The target is a DRBM domain-containing protein from the fungal order Auriculariales, and the sequence here may be a single domain of it.

Target sequence: MSALDHWVMTLNNYFQTPGRRSTNELQWTETLAGATWTATVEVERVGSFRGTGASRKAAREMAAQAAYTWLTTDRRPA

Starting nanobody (VHH): QVQLQESGGGLVQAGGSLRLSCAASGYPISRLSVGWYRQAPGKEREFVAAIDRRGKTLYADSVKGRFTISRDNAKNTVYLQMNSLKPEDTAVYYCAAKERSGSLDFYWGQGTQVTVSS

Predicted structure:
Amino acid sequence: MSALDHWVMTLNNYFQTPGRRSTNELQWTETLAGATWTATVEVERVGSFRGTGASRKAAREMAAQAAYTWLTTDRRPA
Amino acid sequence: QVQLQESGGGLVQAGGSLRLSCAASGYPISRLSVGWYRQAPGKEREFVAAIDRRGKTLYADSVKGRFTISRDNAKNTVYLQMNSLKPEDTAVYYCAAKERSGSLDFYWGQGTQVTVSS
Repeated sequence: MSALDHWVMTLNNYFQTPGRRSTNELQWTETLAGATWTATVEVERVGSFRGTGASRKAAREMAAQAAYTWLTTDRRPA
Repeated sequence: QVQLQESGGGLVQAGGSLRLSCAASGYPISRLSVGWYRQAPGKEREFVAAIDRRGKTLYADSVKGRFTISRDNAKNTVYLQMNSLKPEDTAVYYCAAKERSGSLDFYWGQGTQVTVSS
């Protein structure tokens, strides 16, 4: 199915992998203004990432996608 | 070891443009993924844009279409071109760099103030 349906899960799993957990926590805030949801995920030691959408879920997915994409830029083999 | 210095901030009227520079020293910027963050008083440091070593870009939704990140490896510098500026873009802008994918250890610049007046 669509990758857009589980970016929040992907980001959570990234930080639950042994070696990365316990040093980073995700903090979520969501607000609604008019018909637009805004979600922000704060990633400890990295910063915050904002997403918007027509639903709370869509906004959270956009924020998580941005965070995960930045964290995994230039992925190199070990 | 990596030192980052932002420049190009200032006061600009809404609708205007400004170009920020993040100059690296002590290390080739070609080996770094570089991002820009911003922080307004009383708020958390917010991701703005990033560019990886291959030139692939990523933008926060709030700046897409208005901001453009680029790199000039010969000048050891990353740029943020900010167009159609709004008062809500007012913040201290920081560049940040990481050497490897998955690294949570960033090198940070000292910041440059951008103020957008109406």

The site spans a target strand around V46 to R50, a helix carrying W70, and the loop that follows it. The nanobody meets it with both its framework and its CDR loops. Numbering runs sequentially along each chain and follows no antibody scheme. All structures and outcomes here are computed, and none is confirmed by experiment. Each design is built on, and compared with, the best so far: the incumbent.

## Design 1: F106T

In CDR3, F106 rests against target V46 and W70. Does F106T favour or disfavour predicted binding?

Result: It strongly disfavours it. No reliable complex emerges, perhaps because threonine is too small and polar for this hydrophobic patch.

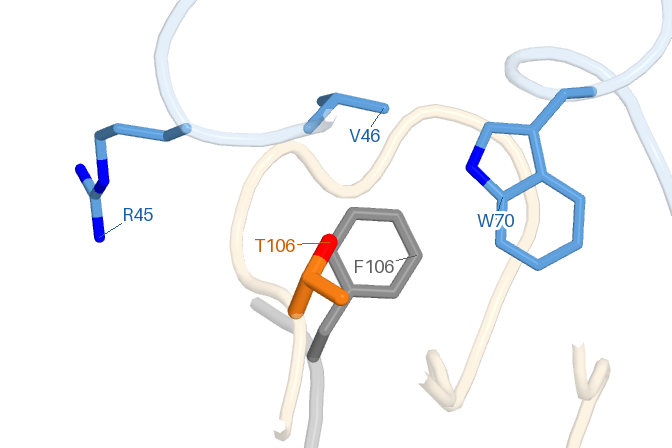
F106T near target R45, V46 and W70, with the old side chain gray, the new one orange and target residues blue. Only one of the repeated predictions is pictured each time, with dashes for its possible hydrogen bonds; a bond that most other predictions lack is treated as absent in the text.

## Design 2: S101D and F106S

Binder S101 hydrogen-bonds to the backbone of target T72 and T73 and touches R75, while binder F106 covers target V46 and W70. Would S101D with F106S be an upgrade?

Result: No, a large predicted downgrade, with no dependable pose. Losing hydrophobic contact at 106 may matter again, though either mutation could be responsible.

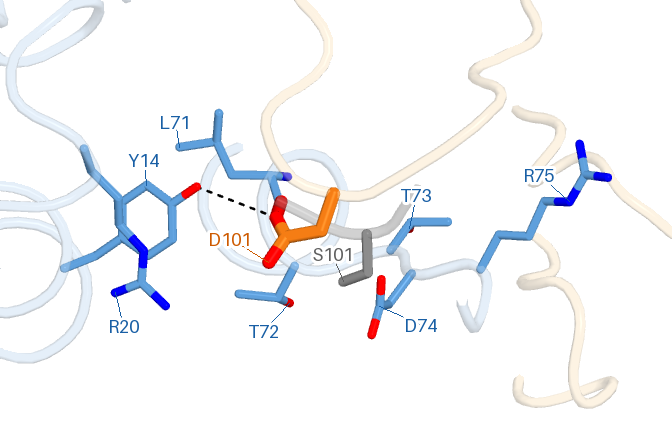
S101D beside target T72, T73, D74 and R75.

## Design 3: D52E

In CDR2, D52 sits against target D74 despite their shared negative charge. Does predicted binding go down after D52E?

Result: Yes, sharply, and the binder's placement becomes uncertain. A longer acid may worsen crowding or repulsion.

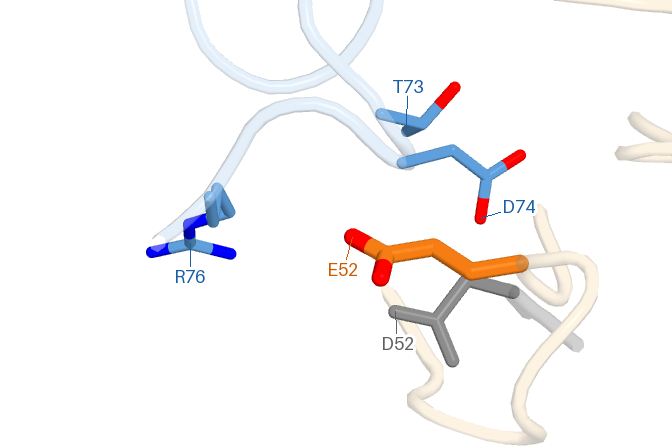
D52E near target T73, D74 and R76.

## Design 4: V34I and L58M

V34 in CDR1 only grazes target W70, while L58 in CDR2 lies against target T69 and W70. Do V34I and L58M together raise, lower or preserve predicted binding?

Result: They raise it, and both are carried forward. The new residues keep the same partners. Binder D52 gains a hydrogen bond to target T73, while binder D61 and K98 lose theirs to target T52 and T73, respectively. Flexible methionine may fit the helix better, but neither mutation is tested alone.

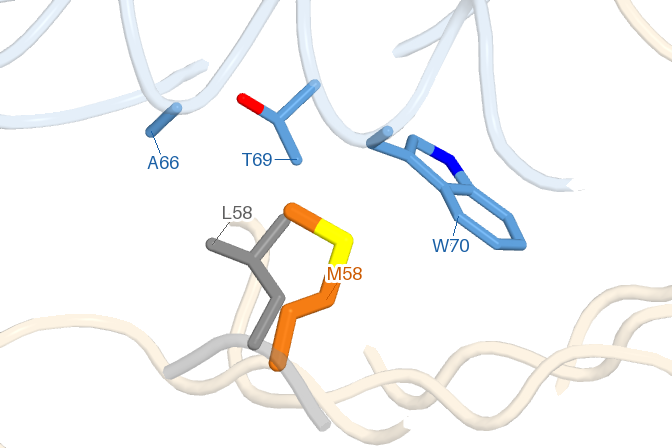
L58M beside target A66, T69 and W70.

## Design 5: D52G

Binder D52 now touches target T73 and D74 and hydrogen-bonds to T73. Does D52G favour or disfavour predicted binding?

Result: It heavily disfavours it, leaving no trustworthy pose. Any relief from repulsion seems outweighed by lost contacts or a looser loop.

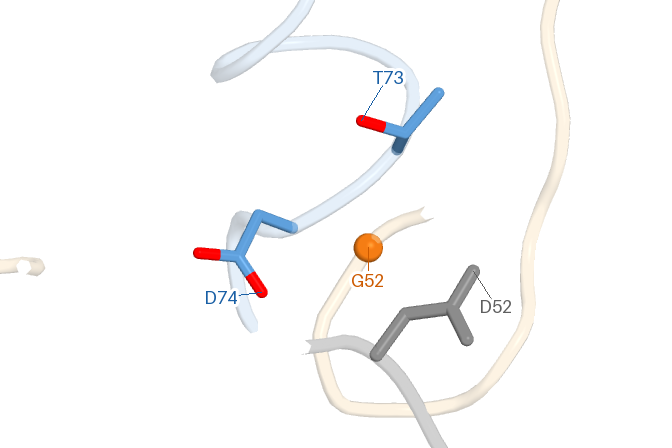
D52G next to target T73 and D74.

## Design 6: F106L

Suppose binder F106, which contacts target V46 and W70, becomes leucine. Is F106L an upgrade?

Result: Yes, a predicted upgrade, and it joins the incumbent. L106 keeps target V46 but gives up W70. Binder M58 reaches target A66 and binder K98 regains its bond to target T73, while binder D52 and S101 lose bonds to target T73 and T72, respectively. Leucine probably supplies the hydrophobic contact in a better-fitting shape.

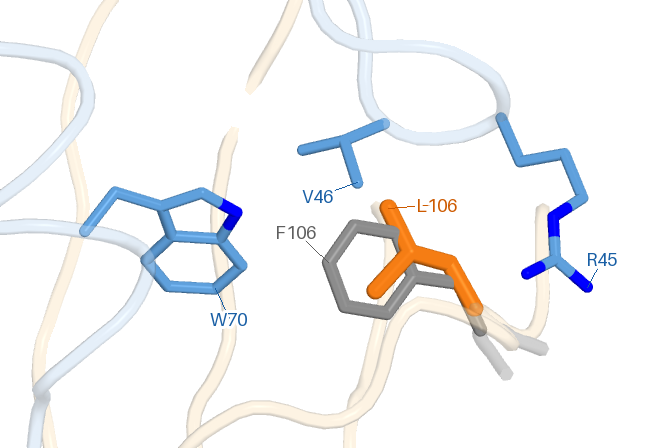
F106L near target R45, V46 and W70.

## Design 7: E99L and G102Y

In CDR3, E99 has no lasting target contact, and G102 shares a backbone hydrogen bond with target L71. Does predicted binding fall after E99L and G102Y?

Result: Yes, steeply. Neither new residue holds on to the target, and binder S101 loses its bond to the backbone of target T73. The pair may disturb the loop's shape.

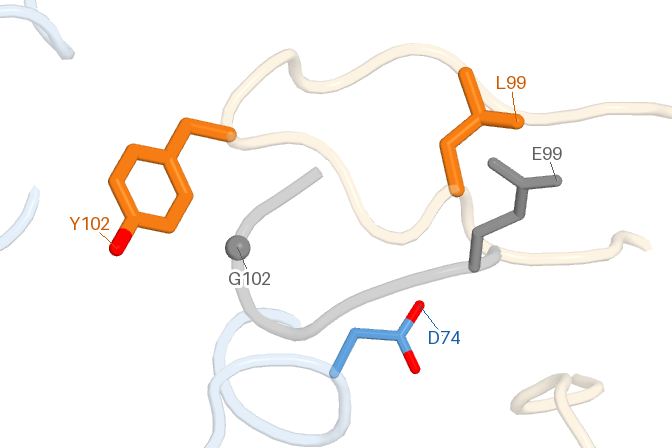
G102Y and E99L with target D74, the old binder overlaid on the new pose.

## Design 8: D52G and G102R

Binder D52 lies against target T73 and D74, and binder G102 bonds to target L71. Do D52G and G102R raise, lower or preserve predicted binding?

Result: They lower it greatly. The nanobody docks differently, with G52 only brushing the old partners and R102 finding no steady one. Both losses plausibly contribute.

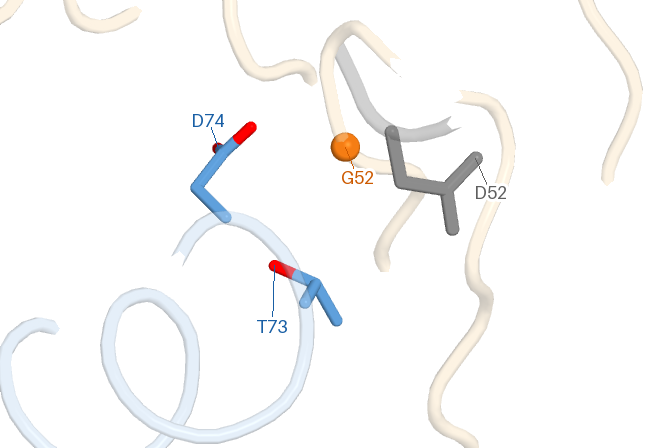
D52G beside target T73 and D74.

## Design 9: S33T

In CDR1, S33 touches target W70 and hydrogen-bonds to D74. Does S33T favour or disfavour predicted binding?

Result: It disfavours it. T33 keeps both contacts and adds target T73, but framework Y37 loses its bond to the backbone of target V46. The extra methyl may nudge the interface out of alignment.

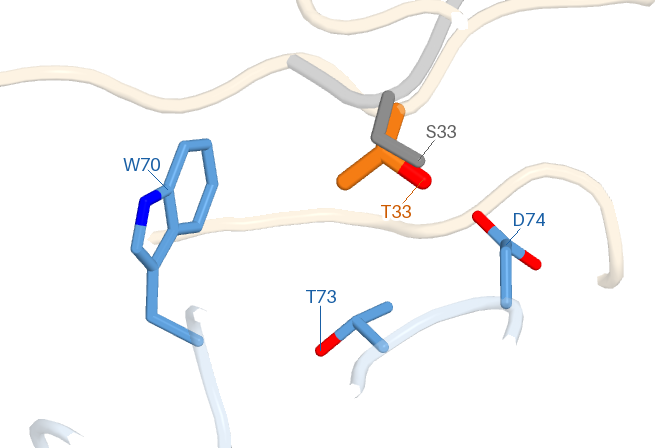
S33T among target W70, T73 and D74.

## Design 10: G35D and L104W

Binder G35 skims target W70, and binder L104 nestles against target F15, R45 and V46. Would G35D with L104W be an upgrade?

Result: No, a severe predicted downgrade, without a credible complex. A charge beside target W70 or excess bulk at 104 could each explain it.

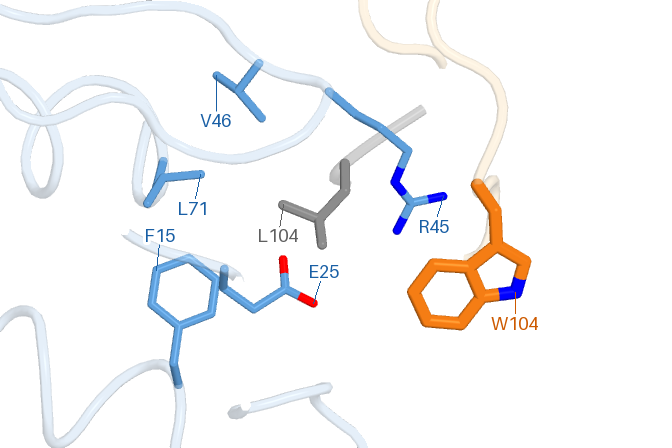
L104W overlaid on the earlier design's pose, near target F15, R45, V46 and L71.

## Design 11: G102Y

Binder G102 bonds backbone to backbone with target L71. Does predicted binding drop with G102Y alone?

Result: Yes, it drops. Y102 touches target Y14, R20 and R75 and hydrogen-bonds to R75, but the L71 bond disappears. The new contacts apparently fail to make up for it.

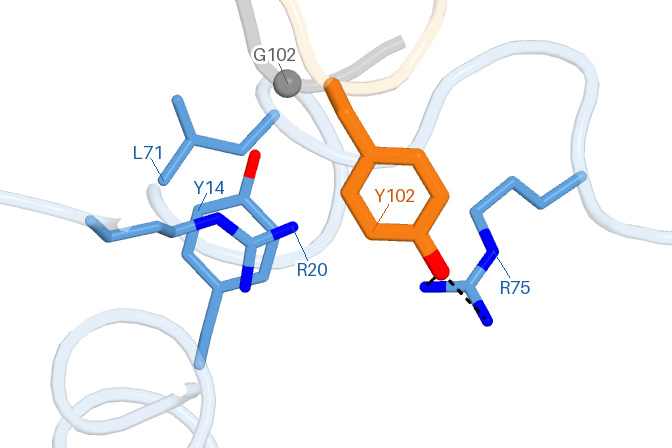
G102Y with target Y14, R20, L71 and R75.

## Design 12: S103P and D105E

In CDR3, S103 has no consistent partner, and D105 forms a salt bridge with target R45. Do S103P and D105E raise, lower or preserve predicted binding?

Result: They raise it, and both enter the incumbent. E105 keeps the bridge and also lies against target R45, while P103 just grazes target R75. The surrounding contacts reorganize, with the backbones of binder E99, S101 and G102 now bonding to target R75. Proline may set the loop's shape and glutamate may reach better, but their contributions cannot be separated.

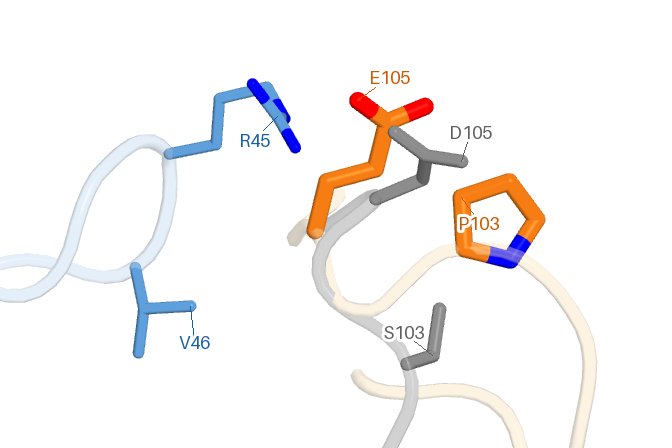
D105E and S103P, with target R45 and V46.

## Design 13: L104N

Binder L104 now sits among target F15, N24, L71 and R75, its backbone bonded to N24. Does L104N favour or disfavour predicted binding?

Result: It disfavours it. N104 makes no stable contact, and binder E99 loses its bond to target R75. A polar amide likely suits this partly hydrophobic pocket poorly.

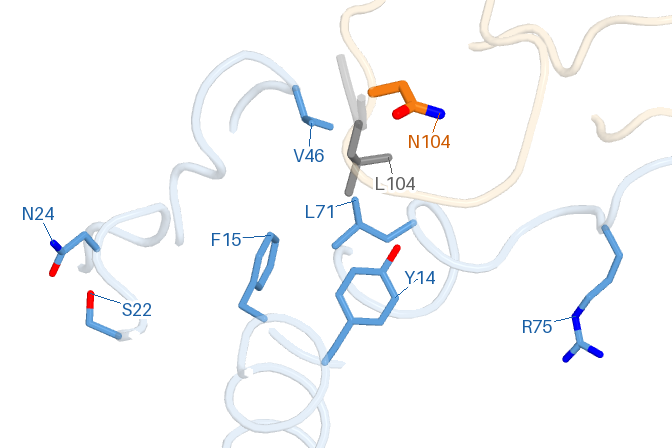
L104N near target F15, N24, L71 and R75.

## Design 14: L104Y and L106V

Binder L104 fills that same pocket, while binder L106 touches target V46 and pairs its backbone with target R45. Would L104Y with L106V be an upgrade?

Result: No, a major predicted downgrade, with no convincing pose. Tyrosine may be too large, valine too short, or both.

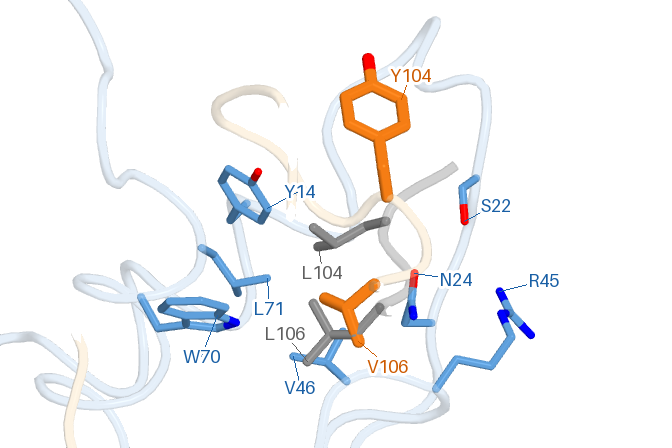
L104Y and L106V with target N24, R45, V46, W70 and L71.

## Design 15: R31S and S101V

R31 in CDR1 has no regular target contact, and binder S101 bonds through its backbone to target R75. Does predicted binding go down after R31S and S101V?

Result: No, it stays about level, and the incumbent stands. V101 keeps the bond, which needs no particular side chain, and adds contact with target R76 without clear benefit.

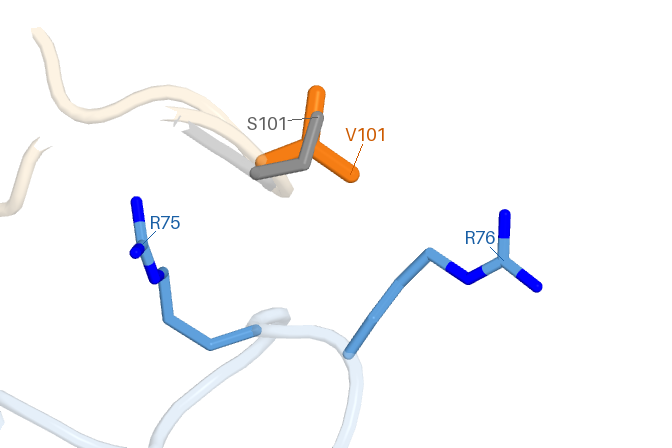
S101V beside target R75 and R76.

## Design 16: D52L and L106I

Binder D52 touches target T73 near D74, and binder L106 engages target R45 and V46. Do D52L and L106I raise, lower or preserve predicted binding?

Result: They lower it. L52 contacts target W70, T73 and D74, while I106 keeps target V46 but loses the backbone bond. The pose shifts, breaking the bonds from binder S33 to target D74 and from binder Y37 to target V46. That shift may be the cost, and either mutation could cause it.

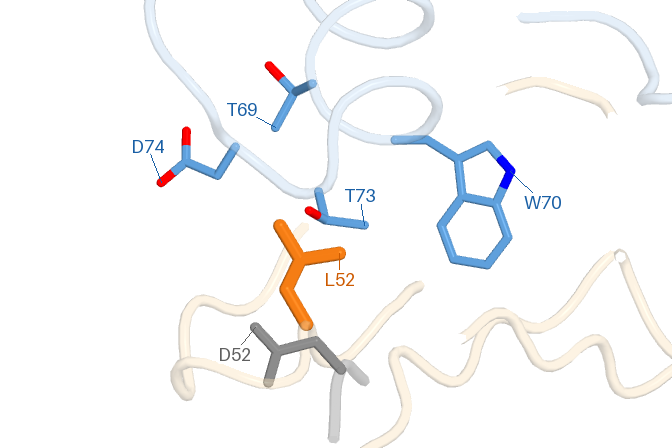
D52L near target T69, W70, T73 and D74.

## Design 17: G102Y beside P103

In this incumbent, the backbone of G102 bonds to target R75 instead of L71. Does G102Y favour or disfavour predicted binding here?

Result: It does neither, and is not kept. Y102 has no persistent target contact, and other contacts reshuffle. The mutation may cost less than before because there is no longer an L71 bond to lose at this position.

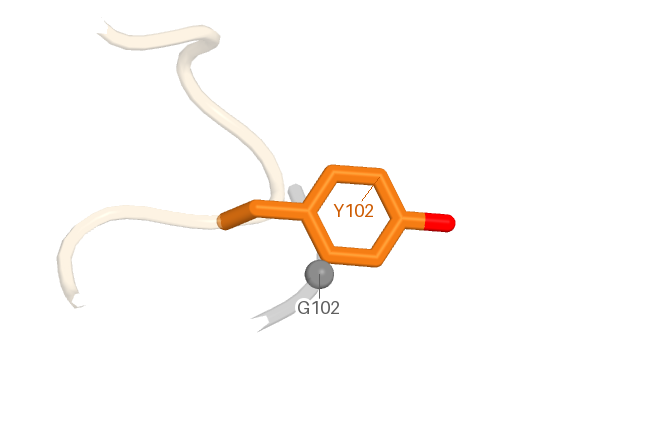
G102Y, with no target residue close enough to be drawn.

## What this target wants

The best design is design 12, which carries V34I, L58M, S103P, D105E and F106L. It is predicted to bind far better than the start, with a confidently modelled interface.

Final sequence: QVQLQESGGGLVQAGGSLRLSCAASGYPISRLSIGWYRQAPGKEREFVAAIDRRGKTMYADSVKGRFTISRDNAKNTVYLQMNSLKPEDTAVYYCAAKERSGPLELYWGQGTQVTVSS

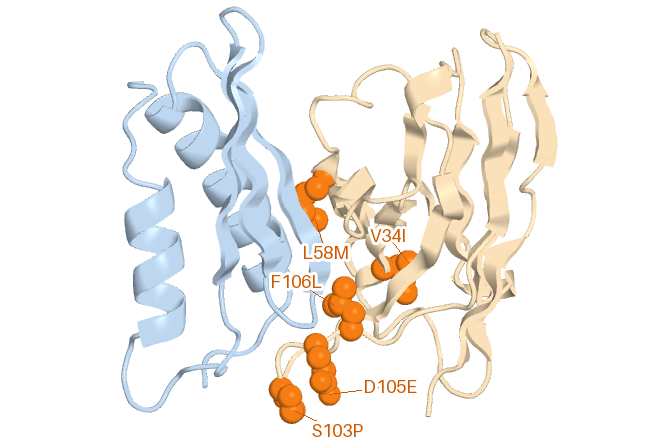
The final complex, with the target pale blue, the binder pale orange and side chains that differ from the start as orange spheres.

In the predictions, the framework supplies much of the interface. Binder R45 and F47 pair with the backbone of target S48, binder E46 forms a salt bridge with target R50, and binder Y37 bonds to target V46 and W70. Binder S33, F47, A50, M58 and K98 also gather around W70, while binder R53 bridges to target D74.

The predictions favor leucine at binder 104, against target F15 and L71, and at 106, against target V46. They prefer serine to threonine at 33, and aspartate at 52 despite the neighbouring negative charge. I34 with M58, and P103 with an E105 that reaches target R45, are favored as pairs.

They argue against small or polar replacements at 104 and 106, against lengthening or removing the side chain at 52, and against trading backbone hydrogen bonds for extra side-chain contact. Binder positions 31 and 101 look tolerant in the final design. Glycine remains the safer choice at 102, where the predicted cost of tyrosine depends on the surrounding loop.